A lone phenylalanine, set among aliphatic side chains and ringed by acidic ones, marks this site on the PqqA binding protein of Xanthomonas campestris pv. campestris. The binder is an antibody Fv. All structures and outcomes here are computed predictions about the interface, not measurements.

Target: MSTISRDSCPALRAGVRLQHDRARDQWVLLAPERVVELDDIALVVAQRYDGTQSLAQIAQTLAAEFDADASEIETDVIELTTTLHQKRLLRL

Starting Fv: VH: QVQLVQSGAEVKKPGASVKVSCKASGYTFTSSFLHWVRQAPGQGLEWMGYILPKYNLIKYNEKFKGKATMTSDTSASTAYMELSSLRSDDTAVYYCARGRGLRHFRLDYWGQGTTVTVSS VL: DIVMTQSPSTLSASVGDRVTITCKASQSISKWLAWYQQKPGKAPKLLISDASSLESGVPSRFSGSGSGTEFTLTISSLQPDDFATYFCQQSYTNPLTFGQGTKLEIK

Folding the sequences together gives this model.
């Protein structure tokens, strides 16, 4: 699969969706044959995957929202996105 | 300028509760992570967790689940931490601190600390 | 949890000395290491982020280096204001964890 970079524009793969698991009070990425738990930060970032925004653009928006350094946020976003891509939850 | 001003020192008996406040100014309170860190007398620093007020997203260090309850009042730009069922080993200075980043937090501004003393 | 181990626990030095404090992580944390200074009765102050990035307003005699599992804080020429306790903190993953501290004392 393609390497994640700041120019990548990811979306959830077909059949993958964000779901609140009421029994565990936890957000998950629900895939056809598995469930992947998200921590709170992963949820905030994953809500922004739309297939049209680059990771750089997502990072810039989140940096403005969190009053944080865009470079630091971009590093965070790229690392998280790489992890989810390695788990085969994203399409580029 | 970024400022975090905490409530004053507390002396409590075992079994009681305490609620520490942290009032923020000089930045957008709702859009920044606010962390809690404790320091027992003569000891190092121990991360307790954070809150992101805009989404009411709260993460506890597992060690403090059930002991600490973090909340915020966005209209007052104030975070709170309540400690329940106090024991003598809960005696510490409790700091609030602003975190920068999403995953790789640097604690760039700190409150002055609130001393909580638990003694019979 | 990632264990952060500082050495030495206490360091005695004189004004003008070059001092080095080491922080070791129990696993790789990449560059995600911060250094704090704490004076008695005061909150910690962030000095260095991301192993080597000097925070605004921090004197240039402070520097950080390292990656992976070993990191150093160096003060090139000690000043009277520098006698304090120093903590490293990993910011790689939750829970955030701190080293035990290094007390820098006047000789």
């Amino acid at each position: 699969m393609s390497t994640i970079s700041r120019d990548s524009c990811p979306a959830l793969r077909a059949g993958v969706r964000l779901q609140h698991d009421r029994a565990r009070d936890q957000w998950v990425l629900l895939a056809p044959e598995r469930v992947v738990e998200l921590d709170d930060i992963a949820l905030v970032v994953a809500q922004r995957y739309d297939g049209t925004q680059s990771l750089a653009q997502i990072a810039q928006t989140l940096a403005a929202e969190f009053d944080a350094d865009a470079s630091e946020i971009e590093t965070d976003v790229i690392e998280l996105t790489t992890t989810l891509h390695q788990k085969r939850l994203l399409r580029l | 300028q970024v400022q975090l001003v905490q409530s004053g020192a507390e002396v409590k008996k075992p079994g009681a509760s305490v609620k520490v406040s942290c009032k923020a100014s000089g930045y957008t309170f709702t859009s920044s992570f606010l962390h809690w860190v404790r320091q027992a007398p003569g000891q190092g620093l121990e991360w307790m967790g954070y809150i992101l007020p805009k989404y009411n997203l709260i993460k506890y260090n597992e060690k403090f689940k059930g002991k600490a309850t973090m909340t915020s009042d966005t209209s007052a730009s104030t975070a709170y931490m309540e400690l329940s069922s106090l024991r003598s080993d809960d005696t510490a200075v409790y700091y609030c601190a602003r975190g920068r980043g999403l995953r790789h937090f640097r604690l760039d501004y700190w409150g002055q600390g609130t001393t909580v003393t638990v003694s019979s | 949890d990632i264990v952060m181990t500082q050495s030495p626990s206490t360091l005695s030095a004189s004004v003008g000395d070059r001092v080095t404090i080491t922080c070791k992580a129990s696993q790789s944390i990449s560059k995600w290491l911060a250094w704090y200074q704490q004076k008695p009765g005061k909150a910690p102050k962030l000095l260095i982020s991301d192993a080597s990035s000097l925070e605004s307003g921090v004197p240039s005699r402070f520097s950080g280096s390292g990656s992976g599992t070993e990191f150093t804080l160096t003060i090139s020429s000690l000043q009277p204001d520098d006698f304090a306790t120093y903590f490293c903190q990993q910011s790689y993953t939750n829970p955030l964890t701190f080293g035990q501290g290094t007390k820098l004392e006047i000789k």

Binder residues carry HC or LC for the heavy or light chain, and unprefixed residues are the target's. Numbering is sequential along each chain.

## Candidate 1: HC 103, LC 32 and 91

With HC Arg103→Lys + LC Trp32→Tyr + LC Ser91→Gly, predicted binding improves. HC Lys103 gives up the arginine's contact with Ile41 but stays against Asp76, adding a backbone hydrogen bond to it. LC Tyr32 touches and hydrogen-bonds Glu79 as the tryptophan did, and LC 91 makes no lasting contact either way.

Elsewhere, HC Tyr55 gains a hydrogen bond to Arg48 and HC Lys59 a salt bridge to Asp40. No single edit can be credited, and all three enter the running best.

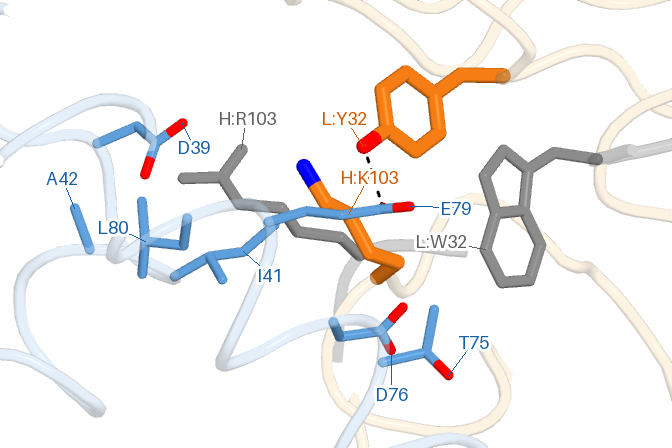
HC Arg103→Lys + LC Trp32→Tyr, old side chains gray and new ones orange, with target residues including Ile41, Asp76 and Glu79 in blue. Throughout, dashed lines are the polar contacts of just the one model drawn; the text counts only contacts that most of the models share.

## Candidate 2: HC 33, 34 and 54

The change is HC Phe33→Tyr + HC Leu34→Met + HC Lys54→Gly, and the computed verdict is roughly neutral. Either ring at HC 33 rests on Phe66, while HC 34 stays off the target. HC Gly54 loses the lysine's salt bridge to Glu65. Salt bridges to Asp40 and Glu72 also go, but one forms between HC Arg98 and Asp67, perhaps compensating in part. The edits are not kept.

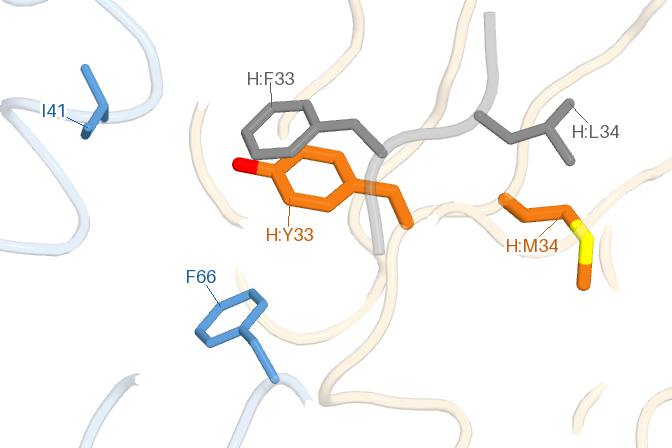
HC Phe33→Tyr + HC Leu34→Met, with Ile41 and Phe66.

## Candidate 3: HC 102, LC 31 and 32

HC Leu102→Ala + LC Lys31→Asp + LC Tyr32→Glu is predicted to destabilize the complex severely. The variant cannot be placed reliably, so only the old contacts offer clues.

HC Leu102 lies against Ile41, Val44, Val45 and Phe66, a hydrophobic patch that alanine is probably too short to cover. Both original LC residues engage Glu79, which the new carboxylates would be expected to repel. The running best stands.

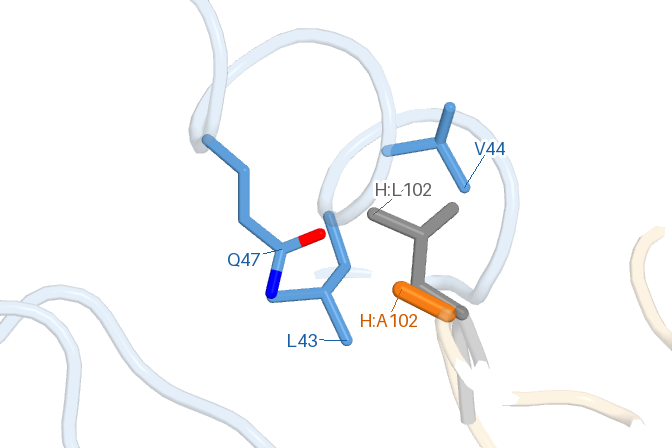
HC Leu102→Ala with Leu43, Val44 and Gln47, the old binder overlaid on the new pose.

## Candidate 4: HC 101, LC 31 and 32

For HC Gly101→His + LC Lys31→Tyr + LC Tyr32→His, modelled binding deteriorates. HC Gly101 sits just within reach of Phe66, Ala68, Glu72 and Ile73, where room may be scarce. The histidine replacing it hydrogen-bonds Glu72, but the binder shifts, and HC Tyr55 loses its bond to Arg48. Both LC positions trade polar bonds to Glu79 for a faint touch on Glu72. Nothing carries forward.

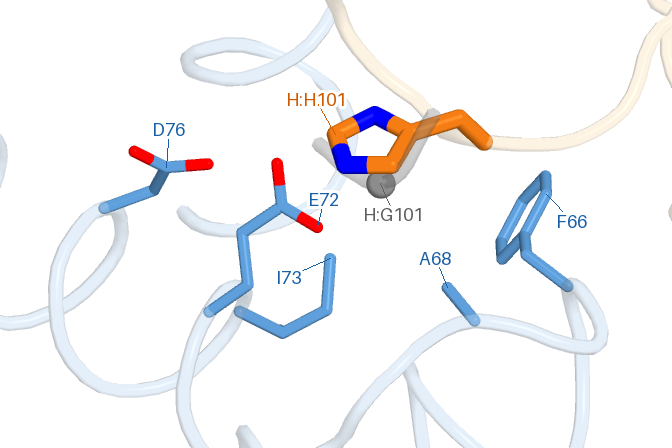
HC Gly101→His among Phe66, Ala68, Glu72, Ile73 and Asp76.

## Candidate 5: HC 30 and 56, LC 94

On HC Thr30→Ala + HC Asn56→Leu + LC Asn94→Lys, the predicted verdict is little change. Neither HC position holds the target before or after, and LC Lys94 only grazes Asp39. New contacts between HC Thr28 and Asp67 may balance lost packing on Phe66 and Val45. The running best stays.

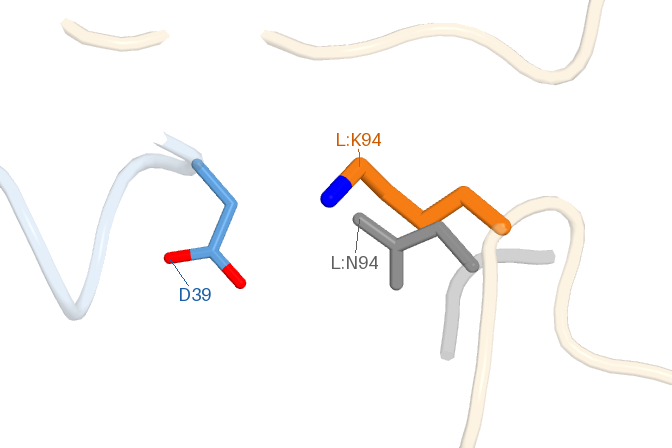
LC Asn94→Lys near Asp39.

## Candidate 6: HC 105, LC 93 and 94

HC Phe105→Val + LC Thr93→Asp + LC Asn94→Lys stabilizes the modelled complex. None of these positions has a persistent target contact in either form. Elsewhere, HC Tyr55 gains Gln47 and HC Arg98 pairs with Asp67, but salt bridges to Asp40 and Glu72 are lost and HC Lys54 nears the like-charged Arg48.

These mixed changes do not explain the gain, which might come through loop shape. All three edits join the running best.

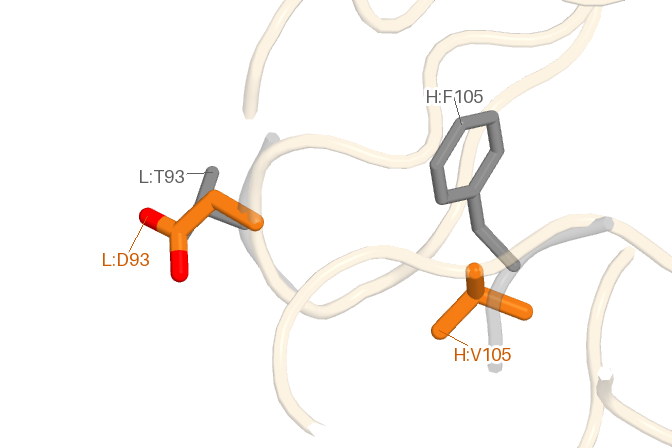
HC Phe105→Val + LC Thr93→Asp, the old binder overlaid on the new pose, with no target residue near enough to draw.

## Candidate 7: HC 50 and 55

With HC Tyr50→His + HC Tyr55→Met, binding is expected to weaken. HC His50 keeps the hydrogen bond to Asp40 but not the packing. HC Tyr55 lies against Val44, Gln47 and Glu65 and hydrogen-bonds Arg48 and Glu65, whereas methionine merely rests on Leu43 and Gln47. A ring with a polar tip seems to suit this partly charged surface better. Both edits are dropped.

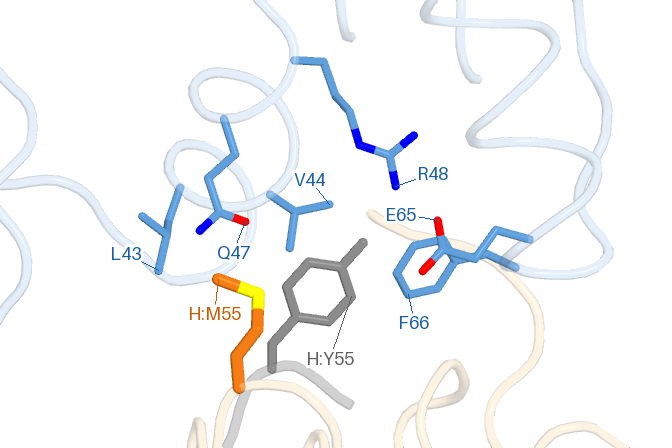
HC Tyr55→Met with Leu43, Val44, Gln47, Arg48, Glu65 and Phe66.

## Candidate 8: HC 56, LC 32

For HC Asn56→Gly + LC Tyr32→Trp, the computed verdict is slightly stabilizing. By now LC Tyr32 only brushes Glu72, and the larger indole packs against it. That may account for the small gain, though HC Gly56, which stays off the target, could help its loop turn. This becomes the running best.

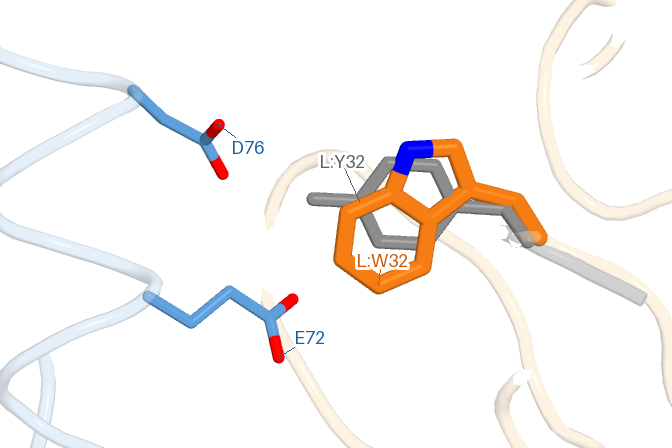
LC Tyr32→Trp with Glu72 and Asp76.

## Candidate 9: HC 103, LC 32 and 93

The predicted outcome of HC Lys103→Arg + LC Trp32→Tyr + LC Asp93→Ser is a much less stable complex. HC Arg103 retains the Asp76 contact and Glu79 salt bridge, LC Tyr32 leaves Glu72 and just skims Glu79, and LC 93 remains out of contact.

Those local changes look modest for so large a drop. Packing lost elsewhere may matter more: HC Phe33 leaves Phe66, HC Tyr55 leaves Gln47 and HC Leu102 leaves Val44. The edits are discarded.

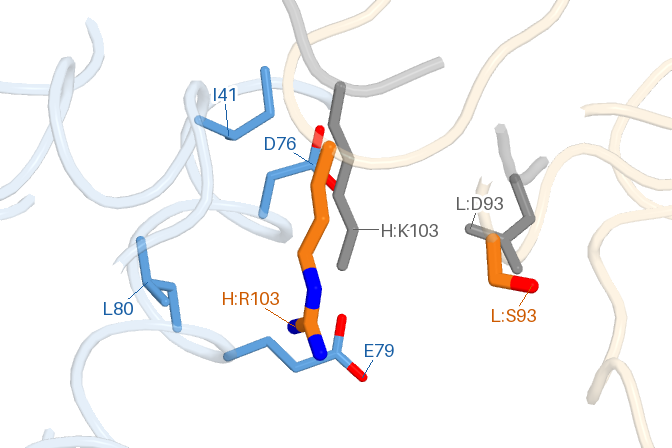
HC Lys103→Arg + LC Asp93→Ser, with Ile41, Asp76, Glu79 and Leu80.

## Candidate 10: HC 30 and 56, LC 32

With HC Thr30→Ala + HC Gly56→Arg + LC Trp32→Tyr, predicted binding stays about level. The HC positions remain clear of the target, and this time tyrosine sits on Glu72 just as tryptophan does. What LC 32 contributes therefore seems to depend on the accompanying edits. The running best is unchanged.

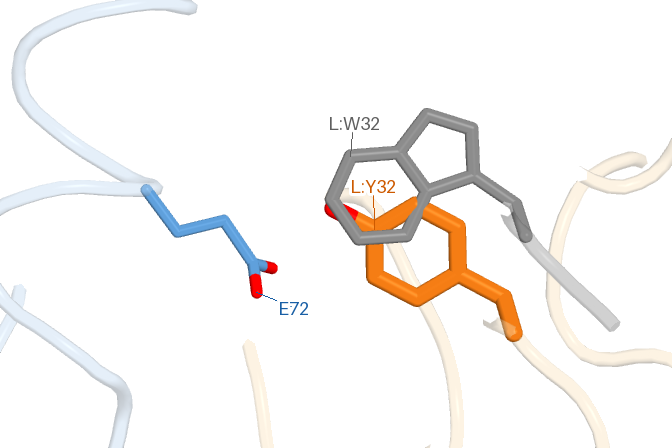
LC Trp32→Tyr beside Glu72.

## Candidate 11: HC 59 and 106, LC 50

The change is HC Lys59→Tyr + HC Arg106→His + LC Asp50→Arg, and the modelled verdict is destabilizing. LC Arg50 replaces a like-charge approach to Glu72 with a salt bridge, but HC 106 trades its own bridge to Glu72 for a hydrogen bond. HC 59 hardly reaches Asp40 either way.

The bridge has in effect changed hands, while HC Leu102 loses Val44 and HC Tyr55 loses Gln47, which may tip the balance. The set is not kept.

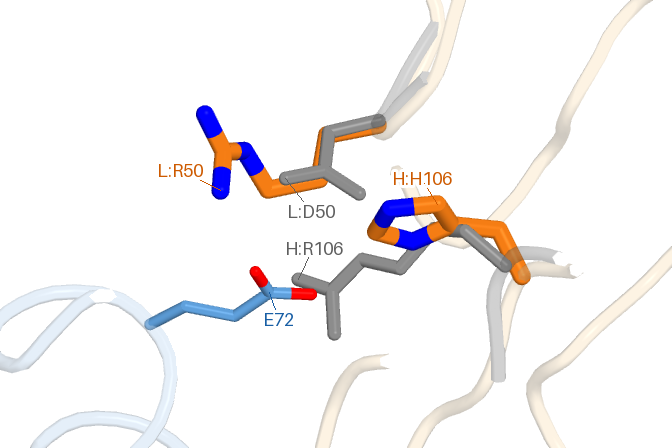
HC Arg106→His + LC Asp50→Arg around Glu72, the old binder overlaid on the new pose.

## Candidate 12: HC 103, LC 30 and 94

HC Lys103→Arg + LC Ser30→Asn + LC Lys94→Leu destabilizes the predicted complex. HC Arg103 keeps Asp76 and Glu79 and adds Leu80, LC Asn30 gains a hydrogen bond to Glu79, and LC 94 stays unengaged. Yet the binder shifts, and HC Phe33 again comes off Phe66. Both returns to arginine fare worse, suggesting that lysine fits better, though neither isolates that edit. The running best holds.

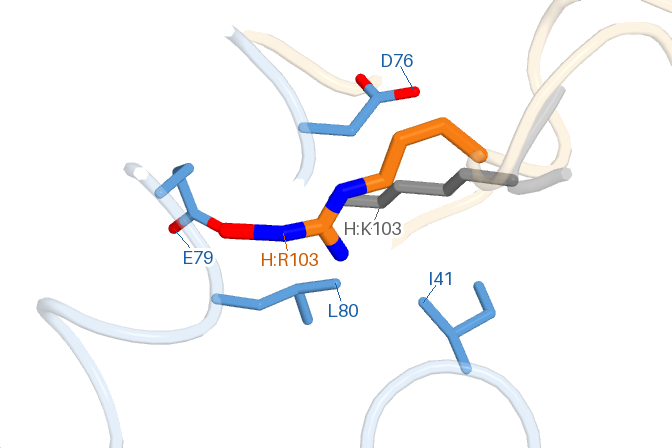
HC Lys103→Arg with Ile41, Asp76, Glu79 and Leu80.

## Candidate 13: HC 55, 57 and 104

For HC Tyr55→Phe + HC Leu57→His + HC His104→Arg, computed binding deteriorates sharply. Without its hydroxyl, the HC 55 ring loses the bonds to Arg48 and Glu65 and settles on Leu43 and Gln47, as methionine does. The hydroxyl plausibly anchors it beside Val44 and Phe66.

HC His57 gains a hydrogen bond to Asp40 but gives up Leu43. HC Arg104 presses on Glu72, which histidine only grazed, while HC Lys103 loses Asp76. None of these edits is retained.

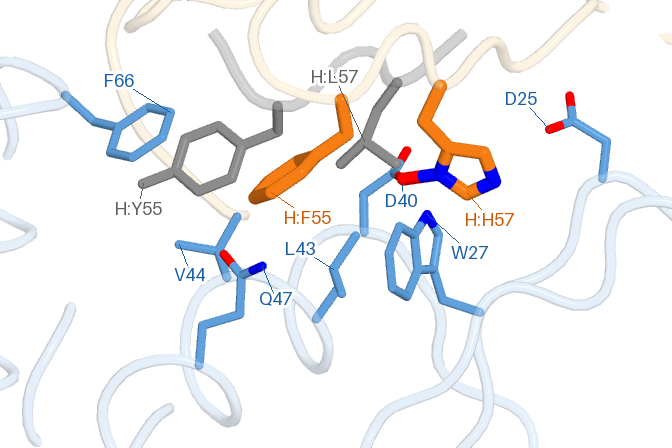
HC Tyr55→Phe + HC Leu57→His, with Asp40, Leu43, Val44, Gln47 and Phe66.

## Candidate 14: HC 54, 55 and 104

On HC Lys54→His + HC Tyr55→Val + HC His104→Trp, the predicted verdict is strongly destabilizing, and no trustworthy pose emerges. The edits remove the lysine that pairs with Glu65 and the tyrosine that links Glu65 to Arg48, a likely cause. Extra bulk at HC 104, near Glu72 and Asp76, may also contribute. The edits are dropped.

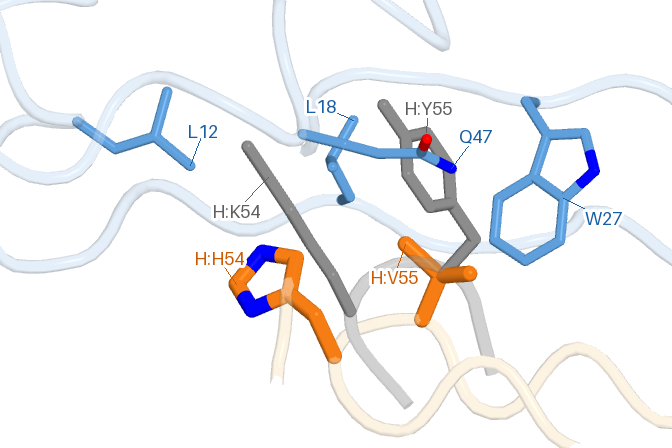
HC Tyr55→Val + HC Lys54→His with Leu12, Leu18, Trp27 and Gln47, the old binder overlaid on the new pose.

## The resulting design

Candidate 8 is the overall best, with a confidently modelled interface and far better predicted binding than the start. It carries HC Asn56→Gly + HC Arg103→Lys + HC Phe105→Val + LC Ser91→Gly + LC Thr93→Asp + LC Asn94→Lys, with LC Trp32 restored.

Final Fv: VH: QVQLVQSGAEVKKPGASVKVSCKASGYTFTSSFLHWVRQAPGQGLEWMGYILPKYGLIKYNEKFKGKATMTSDTSASTAYMELSSLRSDDTAVYYCARGRGLKHVRLDYWGQGTTVTVSS VL: DIVMTQSPSTLSASVGDRVTITCKASQSISKWLAWYQQKPGKAPKLLISDASSLESGVPSRFSGSGSGTEFTLTISSLQPDDFATYFCQQGYDKPLTFGQGTKLEIK

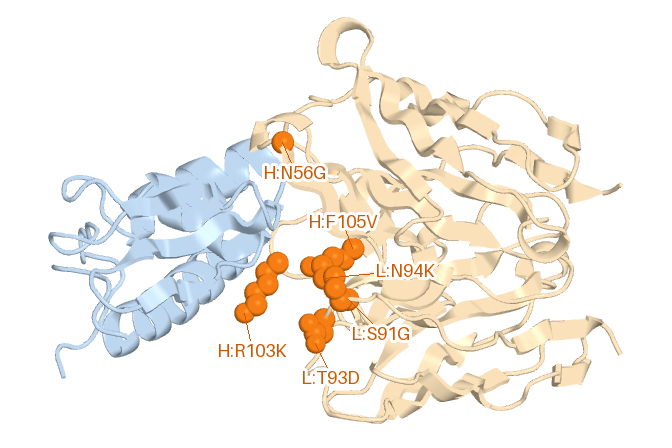
The final complex, target pale blue and binder pale orange, with side chains that differ from the start as orange spheres.

## What this target wants

The predictions favor hydrophobic cover around Phe66, supplied by HC Phe33, HC Leu52 and HC Leu102, the last also reaching Ile41, Val44 and Ile73. Beside it they favor tyrosine at HC 55, bonded to Arg48 and Glu65. Every candidate replacing it fares worse, though always alongside other edits.

On the acidic rim, the favored design pairs HC Lys103 with Glu79, HC Arg106 with Glu72 and HC Arg98 with Asp67, while HC Tyr50 hydrogen-bonds Asp40. LC 32 suits tryptophan or, in some settings, tyrosine, and HC 30 and HC 56 appear tolerant.

The predictions argue against shrinking HC Leu102, enlarging HC Gly101, returning arginine to HC 103 or pointing acids at Glu79. They also discourage gaining a polar contact on the rim at the expense of packing on Val44 and Phe66.